Designing a nanobody against a cupin domain protein

A histidine stands on a loop of the target, a cupin domain-containing protein from Bacillaceae, offering a flat ring for packing and a backbone for hydrogen bonds. Prolines, a phenylalanine and several acidic residues share the site. All structures and binding outcomes here come from computation, with none measured.

Target sequence: MTIKKAEESQTFNDARFTKNILFKEEGTTAFILNFLPGQTLPPHPHPGAHVYLFVMEGSGICTIDNEKHDISAKDVIHCEDKQILSVENNGHAPLSIYVVLAKKS

Starting nanobody: QVQLQESGGGLVQSGGSLRLSCAASRNDYSVLWMGWYRQAPGNQRELVASILSNGITYYVDSVKGRFTISRDIAENTVYLQMNSLNPEDTAVYYCKGLYNRPSRSRQYWGKGTQVTVSS

Modelled complex:
Amino acid sequence: MTIKKAEESQTFNDARFTKNILFKEEGTTAFILNFLPGQTLPPHPHPGAHVYLFVMEGSGICTIDNEKHDISAKDVIHCEDKQILSVENNGHAPLSIYVVLAKKS
Amino acid sequence: QVQLQESGGGLVQSGGSLRLSCAASRNDYSVLWMGWYRQAPGNQRELVASILSNGITYYVDSVKGRFTISRDIAENTVYLQMNSLNPEDTAVYYCKGLYNRPSRSRQYWGKGTQVTVSS
């Protein structure tokens, strides 16, 4: 059993979003994405993996296959492996998202 | 360790002005983002104004034209100039700072300062 304090991985950079890995196991990676206002995660798929997102703090826009969804703290999102995912902090406060990538067998 | 200390709150008549300050206990870390929040009794804490490291500012609609956020980079101090205050501005005001720190949590909250606007 391993316990980590998620806030210690809420680090930010004024040039681009950050990705901080918390756990990396066979078939599964868990990490935190952190965005200052105006920062984005570019559109991309996750071939062969389910993507689970939990908004820890802040708000933004999550786009899945060109459909925009407002997201805020406590929202839980699932993205299929072939769907195109992007994230934007279009707000005015920091945004942090906990993400799990779960590979399909 | 960074500690944030707000000052400048108090009781003021409607139409009056206050200037809030939020000073960091250290100034050897760079500021990435600073924000002022407020919380009235029974309400959720709301972002009122913020400033990015590049100087871009934000204001919630209810305070635009009345409040001004600014900072002294050398002293790691952020200010909130509050003009034309009205009773709806009554709240505890908190500052929040994001700092470039290598080893620990990089988000810090002040302890809050009460602003009370009487009619």

Numbering is sequential along each chain, with no antibody scheme. Initially, binder W33, L47, S50 and Y58 surround target H92, while binder L32 and L98 lie against target F12. Each candidate adds mutations to the parent, the best nanobody so far, and they carry forward only if it ranks higher.

What happens with L52R and S53T in CDR2, where L52 rests on target P37 and S53 grazes target D14? The candidate ranks lower. R52 forms a salt bridge with target D14, hydrogen bonds to the D14 and P37 backbones and lies against L36, while T53 stays marginal. These polar contacts may not repay the cost of stripping water from arginine.

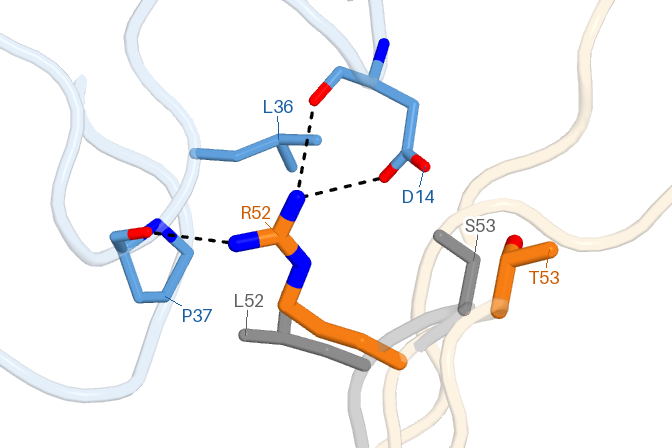
L52R and S53T beside target D14, L36 and P37, with old side chains gray, new ones orange and target residues blue. The close-ups each come from a single predicted structure, whose polar contacts are dashed; the discussion ignores those that don't recur across predictions.

How do N54S in CDR2 and P102G in CDR3 fare, when neither old residue steadily touches the target? This candidate is predicted to bind better and becomes the parent. Neither new residue makes steady contact, but binder W33 now packs against target H92, N100 hydrogen bonds to the target F12 backbone, and S105 meets target T11. Glycine may let CDR3 settle differently, though neither mutation can be credited alone.

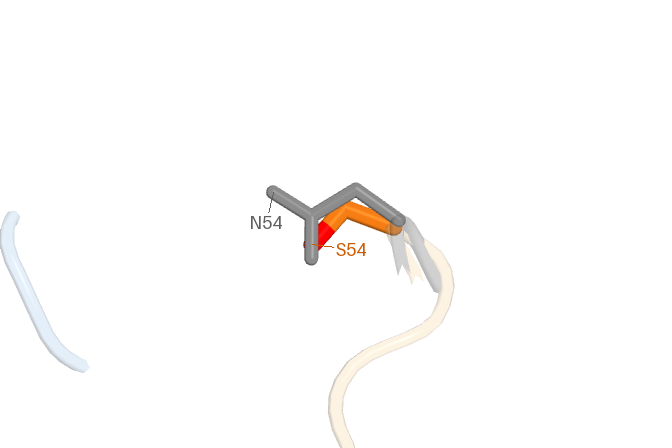
N54S, with no target residue near enough to draw.

Binder Y58 lies against target H92, and N100 bonds to the target F12 backbone. What follows from Y58R and N100S? The pair is computed to be unfavorable. R58 contacts target P37 and H92 and bonds to the G91 backbone, and the binder Y59 backbone gains a bond to H92. However, S100 makes no steady contact and binder S105 leaves target T11, so CDR3's losses may outweigh CDR2's gains.

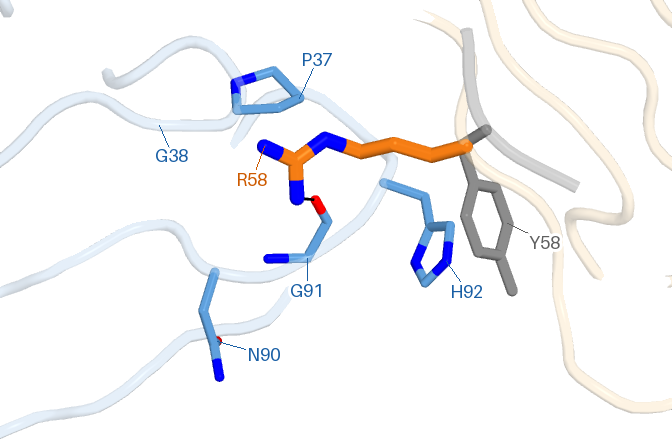
Y58R with target P37, G91 and H92.

What of S105R and Q107K in CDR3? S105 touches target T11 and bonds to the F12 backbone, while Q107 skims target Q10, F12, E57 and P94. The candidate ranks far lower. Neither new residue finds a steady partner, and the hydrogen bonds from binder N100 to target F12 and binder S53 to target D14 disappear. The long, charged side chains may displace the loop.

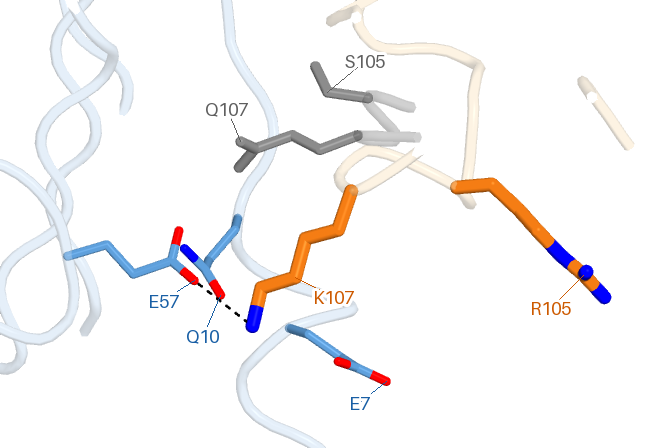
S105R and Q107K near target E7, Q10 and E57, with the old binder laid onto the new pose.

Binder L98 packs against target F12 and P94, which Q107 only brushes. How do L98Y and Q107W compare? Predicted binding is far worse, and no reliable arrangement of the complex emerges. The aromatic rings may crowd a space that leucine already fills.

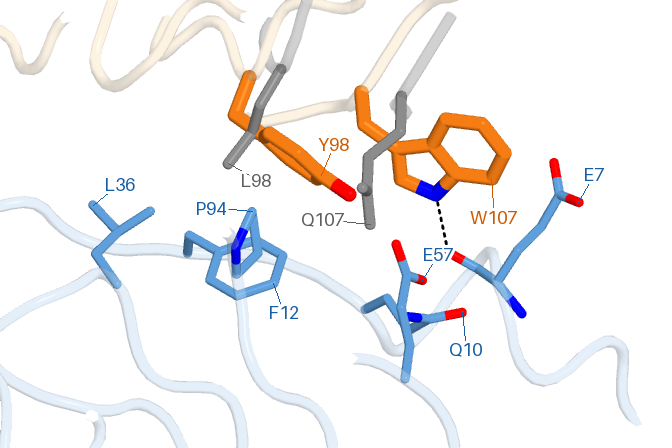
L98Y and Q107W with target Q10, F12, E57 and P94.

What do L32I in CDR1 and L52G in CDR2 do, given that the leucines cover target F12 and P37, respectively? They are computed to be strongly unfavorable. I32 only grazes target F12, D14 and L36, and G52 has no steady contact. Earlier branching in one side chain and removal of the other probably cost hydrophobic packing.

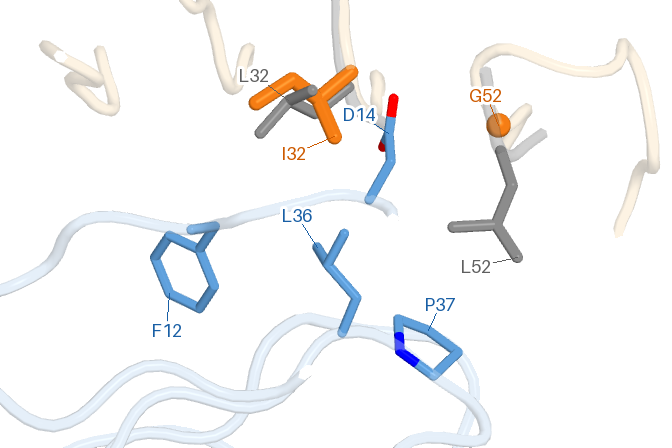
L32I and L52G with target F12, D14, L36 and P37.

Binder W33 spans target P37, H92, A93 and P94 and bonds to the H92 backbone, while binder Y58 also touches H92. Where do W33Y and Y58Q rank? They fall far below the parent, without a dependable binding geometry. Tyrosine probably cannot reproduce the indole's breadth and hydrogen bond, although Q58 may contribute.

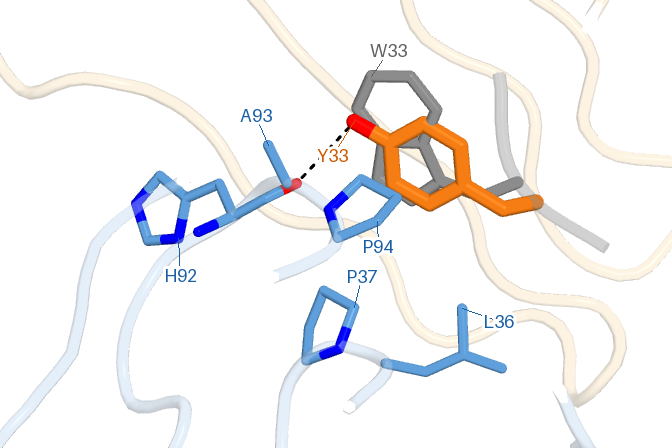
W33Y with target P37, H92, A93 and P94.

What comes of L52Y and R106K, where L52 contacts target P37 and R106 lightly touches target E7 and E8? The candidate is predicted to bind far worse. Y52 keeps the P37 contact, K106 forms a salt bridge with E8, and binder R104 reaches target T11 and T18. Yet binder L32 loses target F12, and W33 stops packing against target P37 and H92, suggesting that gains at the rim cannot replace central packing.

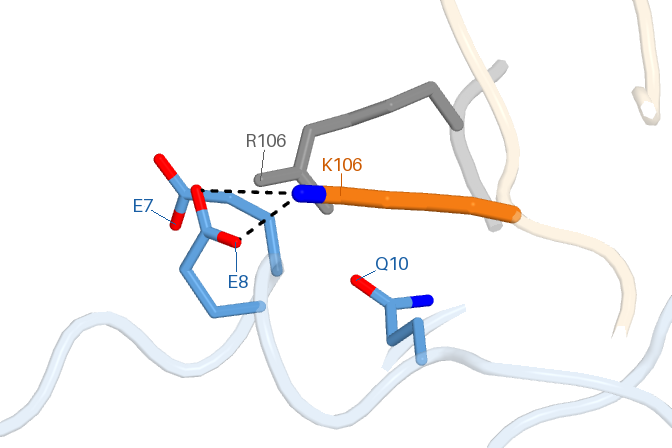
R106K near target E7, E8 and Q10.

With S105 engaging target T11 and the F12 backbone, and R106 skimming target E7 and E8, how do S105I and R106G fare? They rank much lower. I105 packs against T11 and F12 without the hydrogen bond, and G106 has no steady partner. Binder S53 and N100 also lose their bonds, which added hydrophobic contact apparently cannot offset.

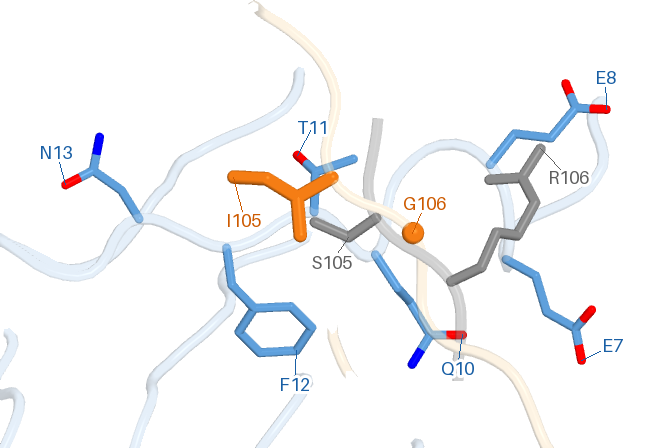
S105I and R106G with target E8, T11 and F12.

Binder L32 rests on target F12, and S50 bonds to the target H92 backbone. What is the effect of L32S and S50M? It is computed to be highly unfavorable, and the nanobody cannot be placed with confidence. Serine offers F12 little nonpolar surface, while methionine lacks the hydroxyl and may crowd H92.

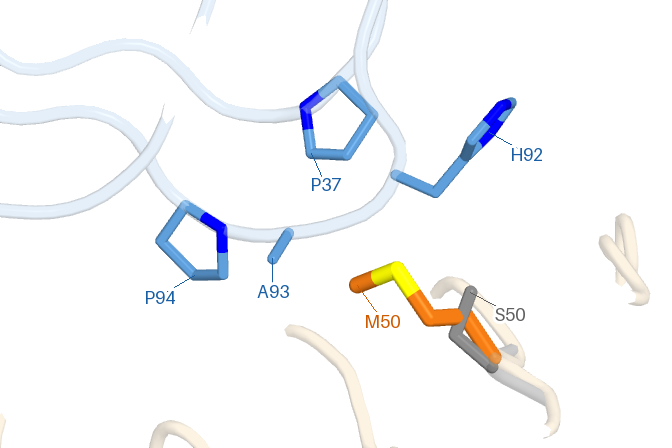
S50M near target P37, H92, A93 and P94, with the variant laid onto the parent's pose.

What about R106K and Q107F, replacing residues that only brush the target, R106 at E7 and E8 and Q107 around F12 and P94? The candidate ranks lower. F107 packs against target F12 and P94, but K106 has no steady contact and binder W33 loses its packing with target H92. The contacts do not clearly explain the decline.

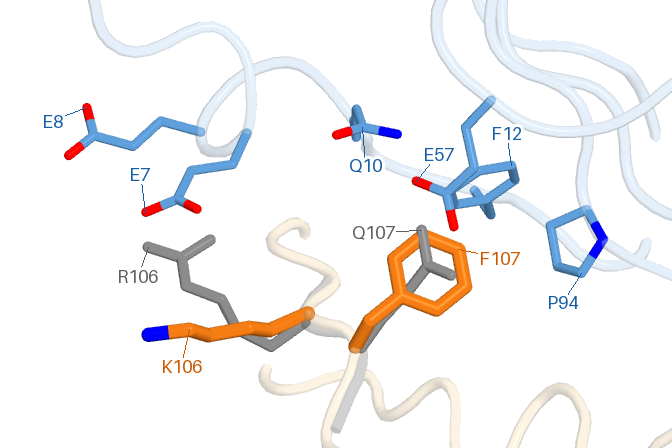
Q107F and R106K with target E7, E8, F12 and P94.

How do Y58E and S105T compare, with Y58 lying on target H92 and S105 engaging target T11 and F12? Binding is predicted to be much worse. E58 still touches H92, and T105 keeps serine's contacts while adding packing on F12, though binder W33 no longer packs against H92. Partly burying a carboxylate is one plausible cost.

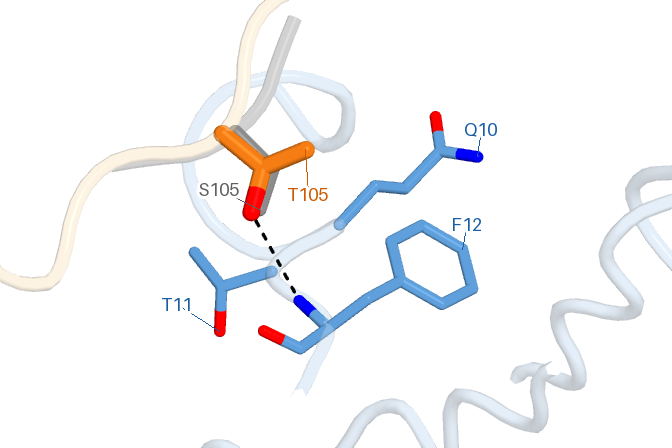
S105T with target Q10, T11 and F12.

Binder S53 hydrogen bonds to target D14, and N100 to the target F12 backbone. What do S53M and N100D bring? The candidate ranks far lower. M53 merely rests against D14, and D100 makes no steady contact. Losing these hydrogen bonds is a likely cause.

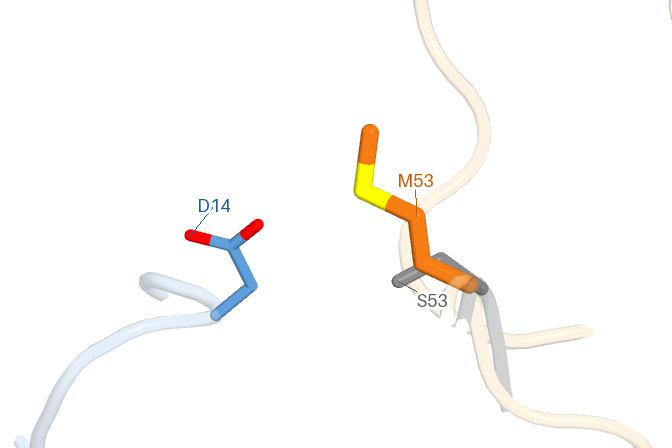
S53M beside target D14.

What if S53L is paired with Y58E, altering the serine bonded to target D14 and the tyrosine on target H92? This combination is computed to be very unfavorable. Both positions keep their neighbors, but leucine cannot hydrogen bond to D14 through its side chain, and glutamate puts charge into a packing site. Either mismatch could matter.

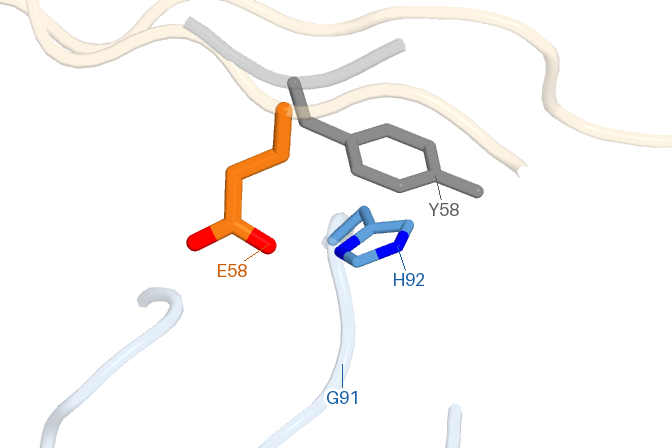
Y58E with target G91 and H92.

Where do S50Y and R104S lead, given that S50 bonds to the target H92 backbone and R104 just reaches target T11? Predicted binding worsens greatly, with no trustworthy placement on the target. As with methionine, position 50 may lack room for a large side chain.

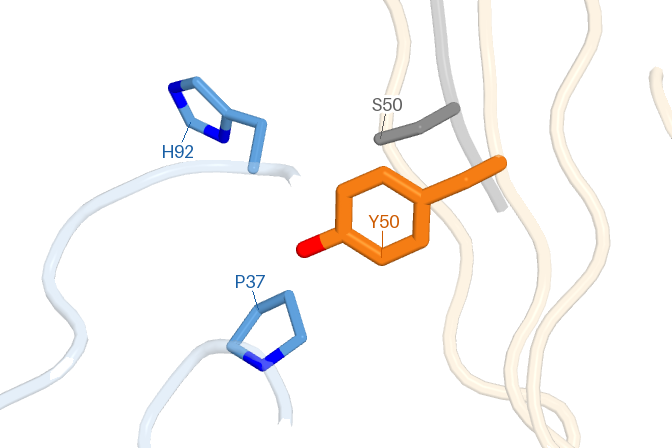
S50Y with target P37 and H92.

In CDR1, L32 covers target F12 and W33 stretches across target P37, H92, A93 and P94. How do L32I and W33V rank? They come far below the parent, and the binding geometry is uncertain. Valine has neither tryptophan's reach nor its side-chain hydrogen bond donor, which may compound a poor fit by I32.

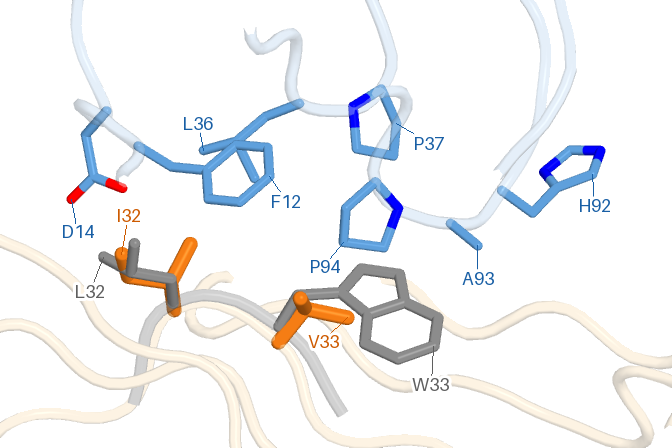
W33V and L32I with target F12, P37, H92 and P94.

What results from L98F and S105L, where L98 contacts target F12 and P94 and S105 engages target T11 and F12? The candidate is predicted to bind far worse and yields no reliable complex. Both mutations add bulk, so crowding between CDR3 and the target is a reasonable inference.

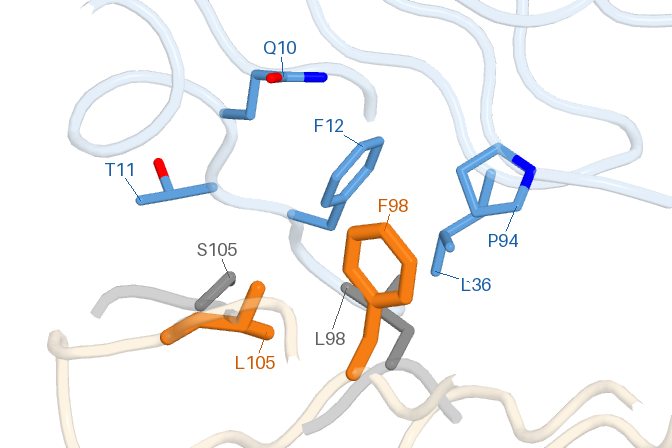
L98F and S105L with target T11, F12 and P94.

Binder V31 in CDR1 has no steady contact, and Y58 rests on target H92. What happens with V31F and Y58L? The candidate ranks higher and becomes the parent. F31 makes no steady contact, while L58 packs against target P37 and H92. Binder L32 regains target D14, the Y59 backbone bonds to target H92, and R104 forms a salt bridge with target E8, although W33 loses its packing with target H92. Leucine may suit these rings by reaching both without arginine's charge, but F31 could help indirectly.

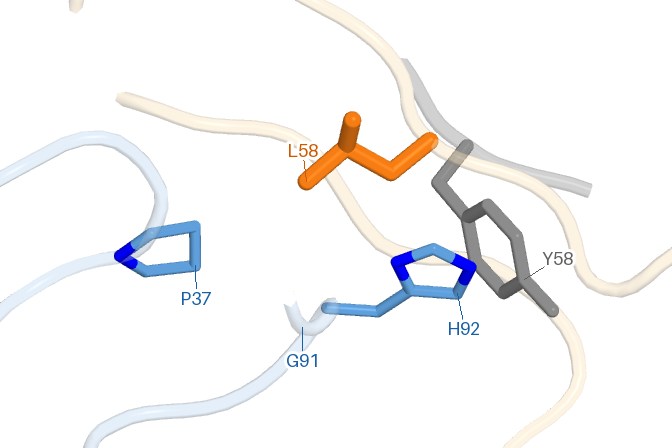
Y58L with target P37, G91 and H92.

Binder L32 now touches target F12 and D14, while W33 covers target P37, A93 and P94 and bonds to the H92 backbone. How do L32Y and W33F fare? They are computed to be strongly unfavorable, leaving the nanobody's position unresolved. Phenylalanine lacks the indole's hydrogen bond donor, and tyrosine may be too large at position 32.

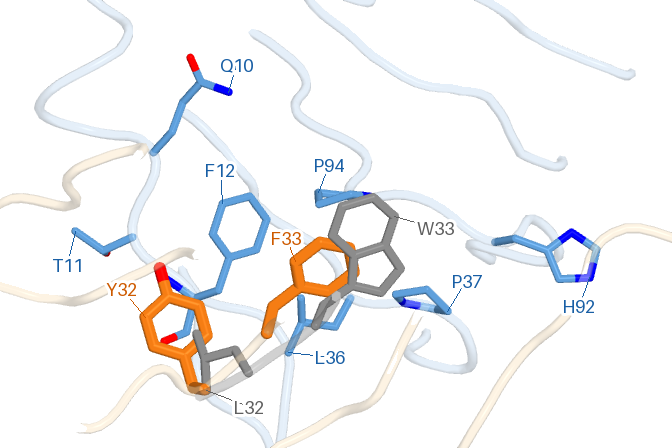
W33F and L32Y with target F12, P37, H92 and P94.

The best design carries V31F, N54S, Y58L and P102G. It ranks far higher than the start, and its interface is predicted with confidence.

Final nanobody: QVQLQESGGGLVQSGGSLRLSCAASRNDYSFLWMGWYRQAPGNQRELVASILSSGITLYVDSVKGRFTISRDIAENTVYLQMNSLNPEDTAVYYCKGLYNRGSRSRQYWGKGTQVTVSS

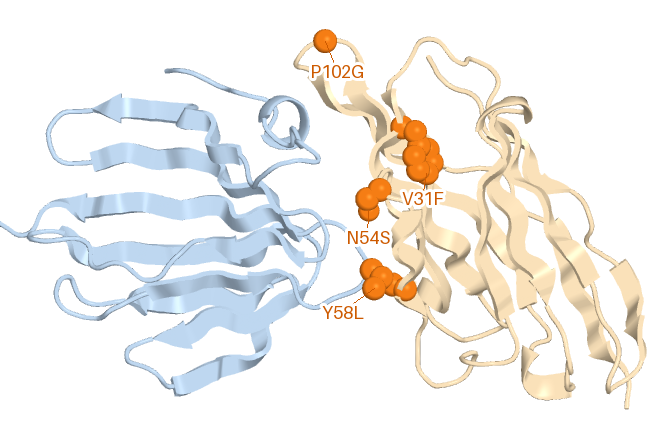
The final complex, with the target pale blue, the binder pale orange and side chains that differ from the start as orange spheres.

For this target, the predictions favor a hydrophobic center. Binder W33 covers target P37, A93 and P94 and bonds to the H92 backbone. Binder leucines supply the surrounding packing: L32 and L98 on target F12, L47 and L58 on target H92, and L52 and L58 on target P37. Compact polar side chains are favored around them, with binder S50 bonding to the target H92 backbone, S53 to target D14, and N100 and S105 to the target F12 backbone. At the rim, binder R104 and R106 pair with target E8.

Because mutations came in pairs, these individual preferences remain inferences. The predictions favor keeping binder F31, S54 and G102 despite their lack of steady contact. They argue against replacing W33 or the leucines at 32, 52 and 98, enlarging the serines at 50, 53 and 105, putting charge at 58, or giving up central packing for a salt bridge at the edge.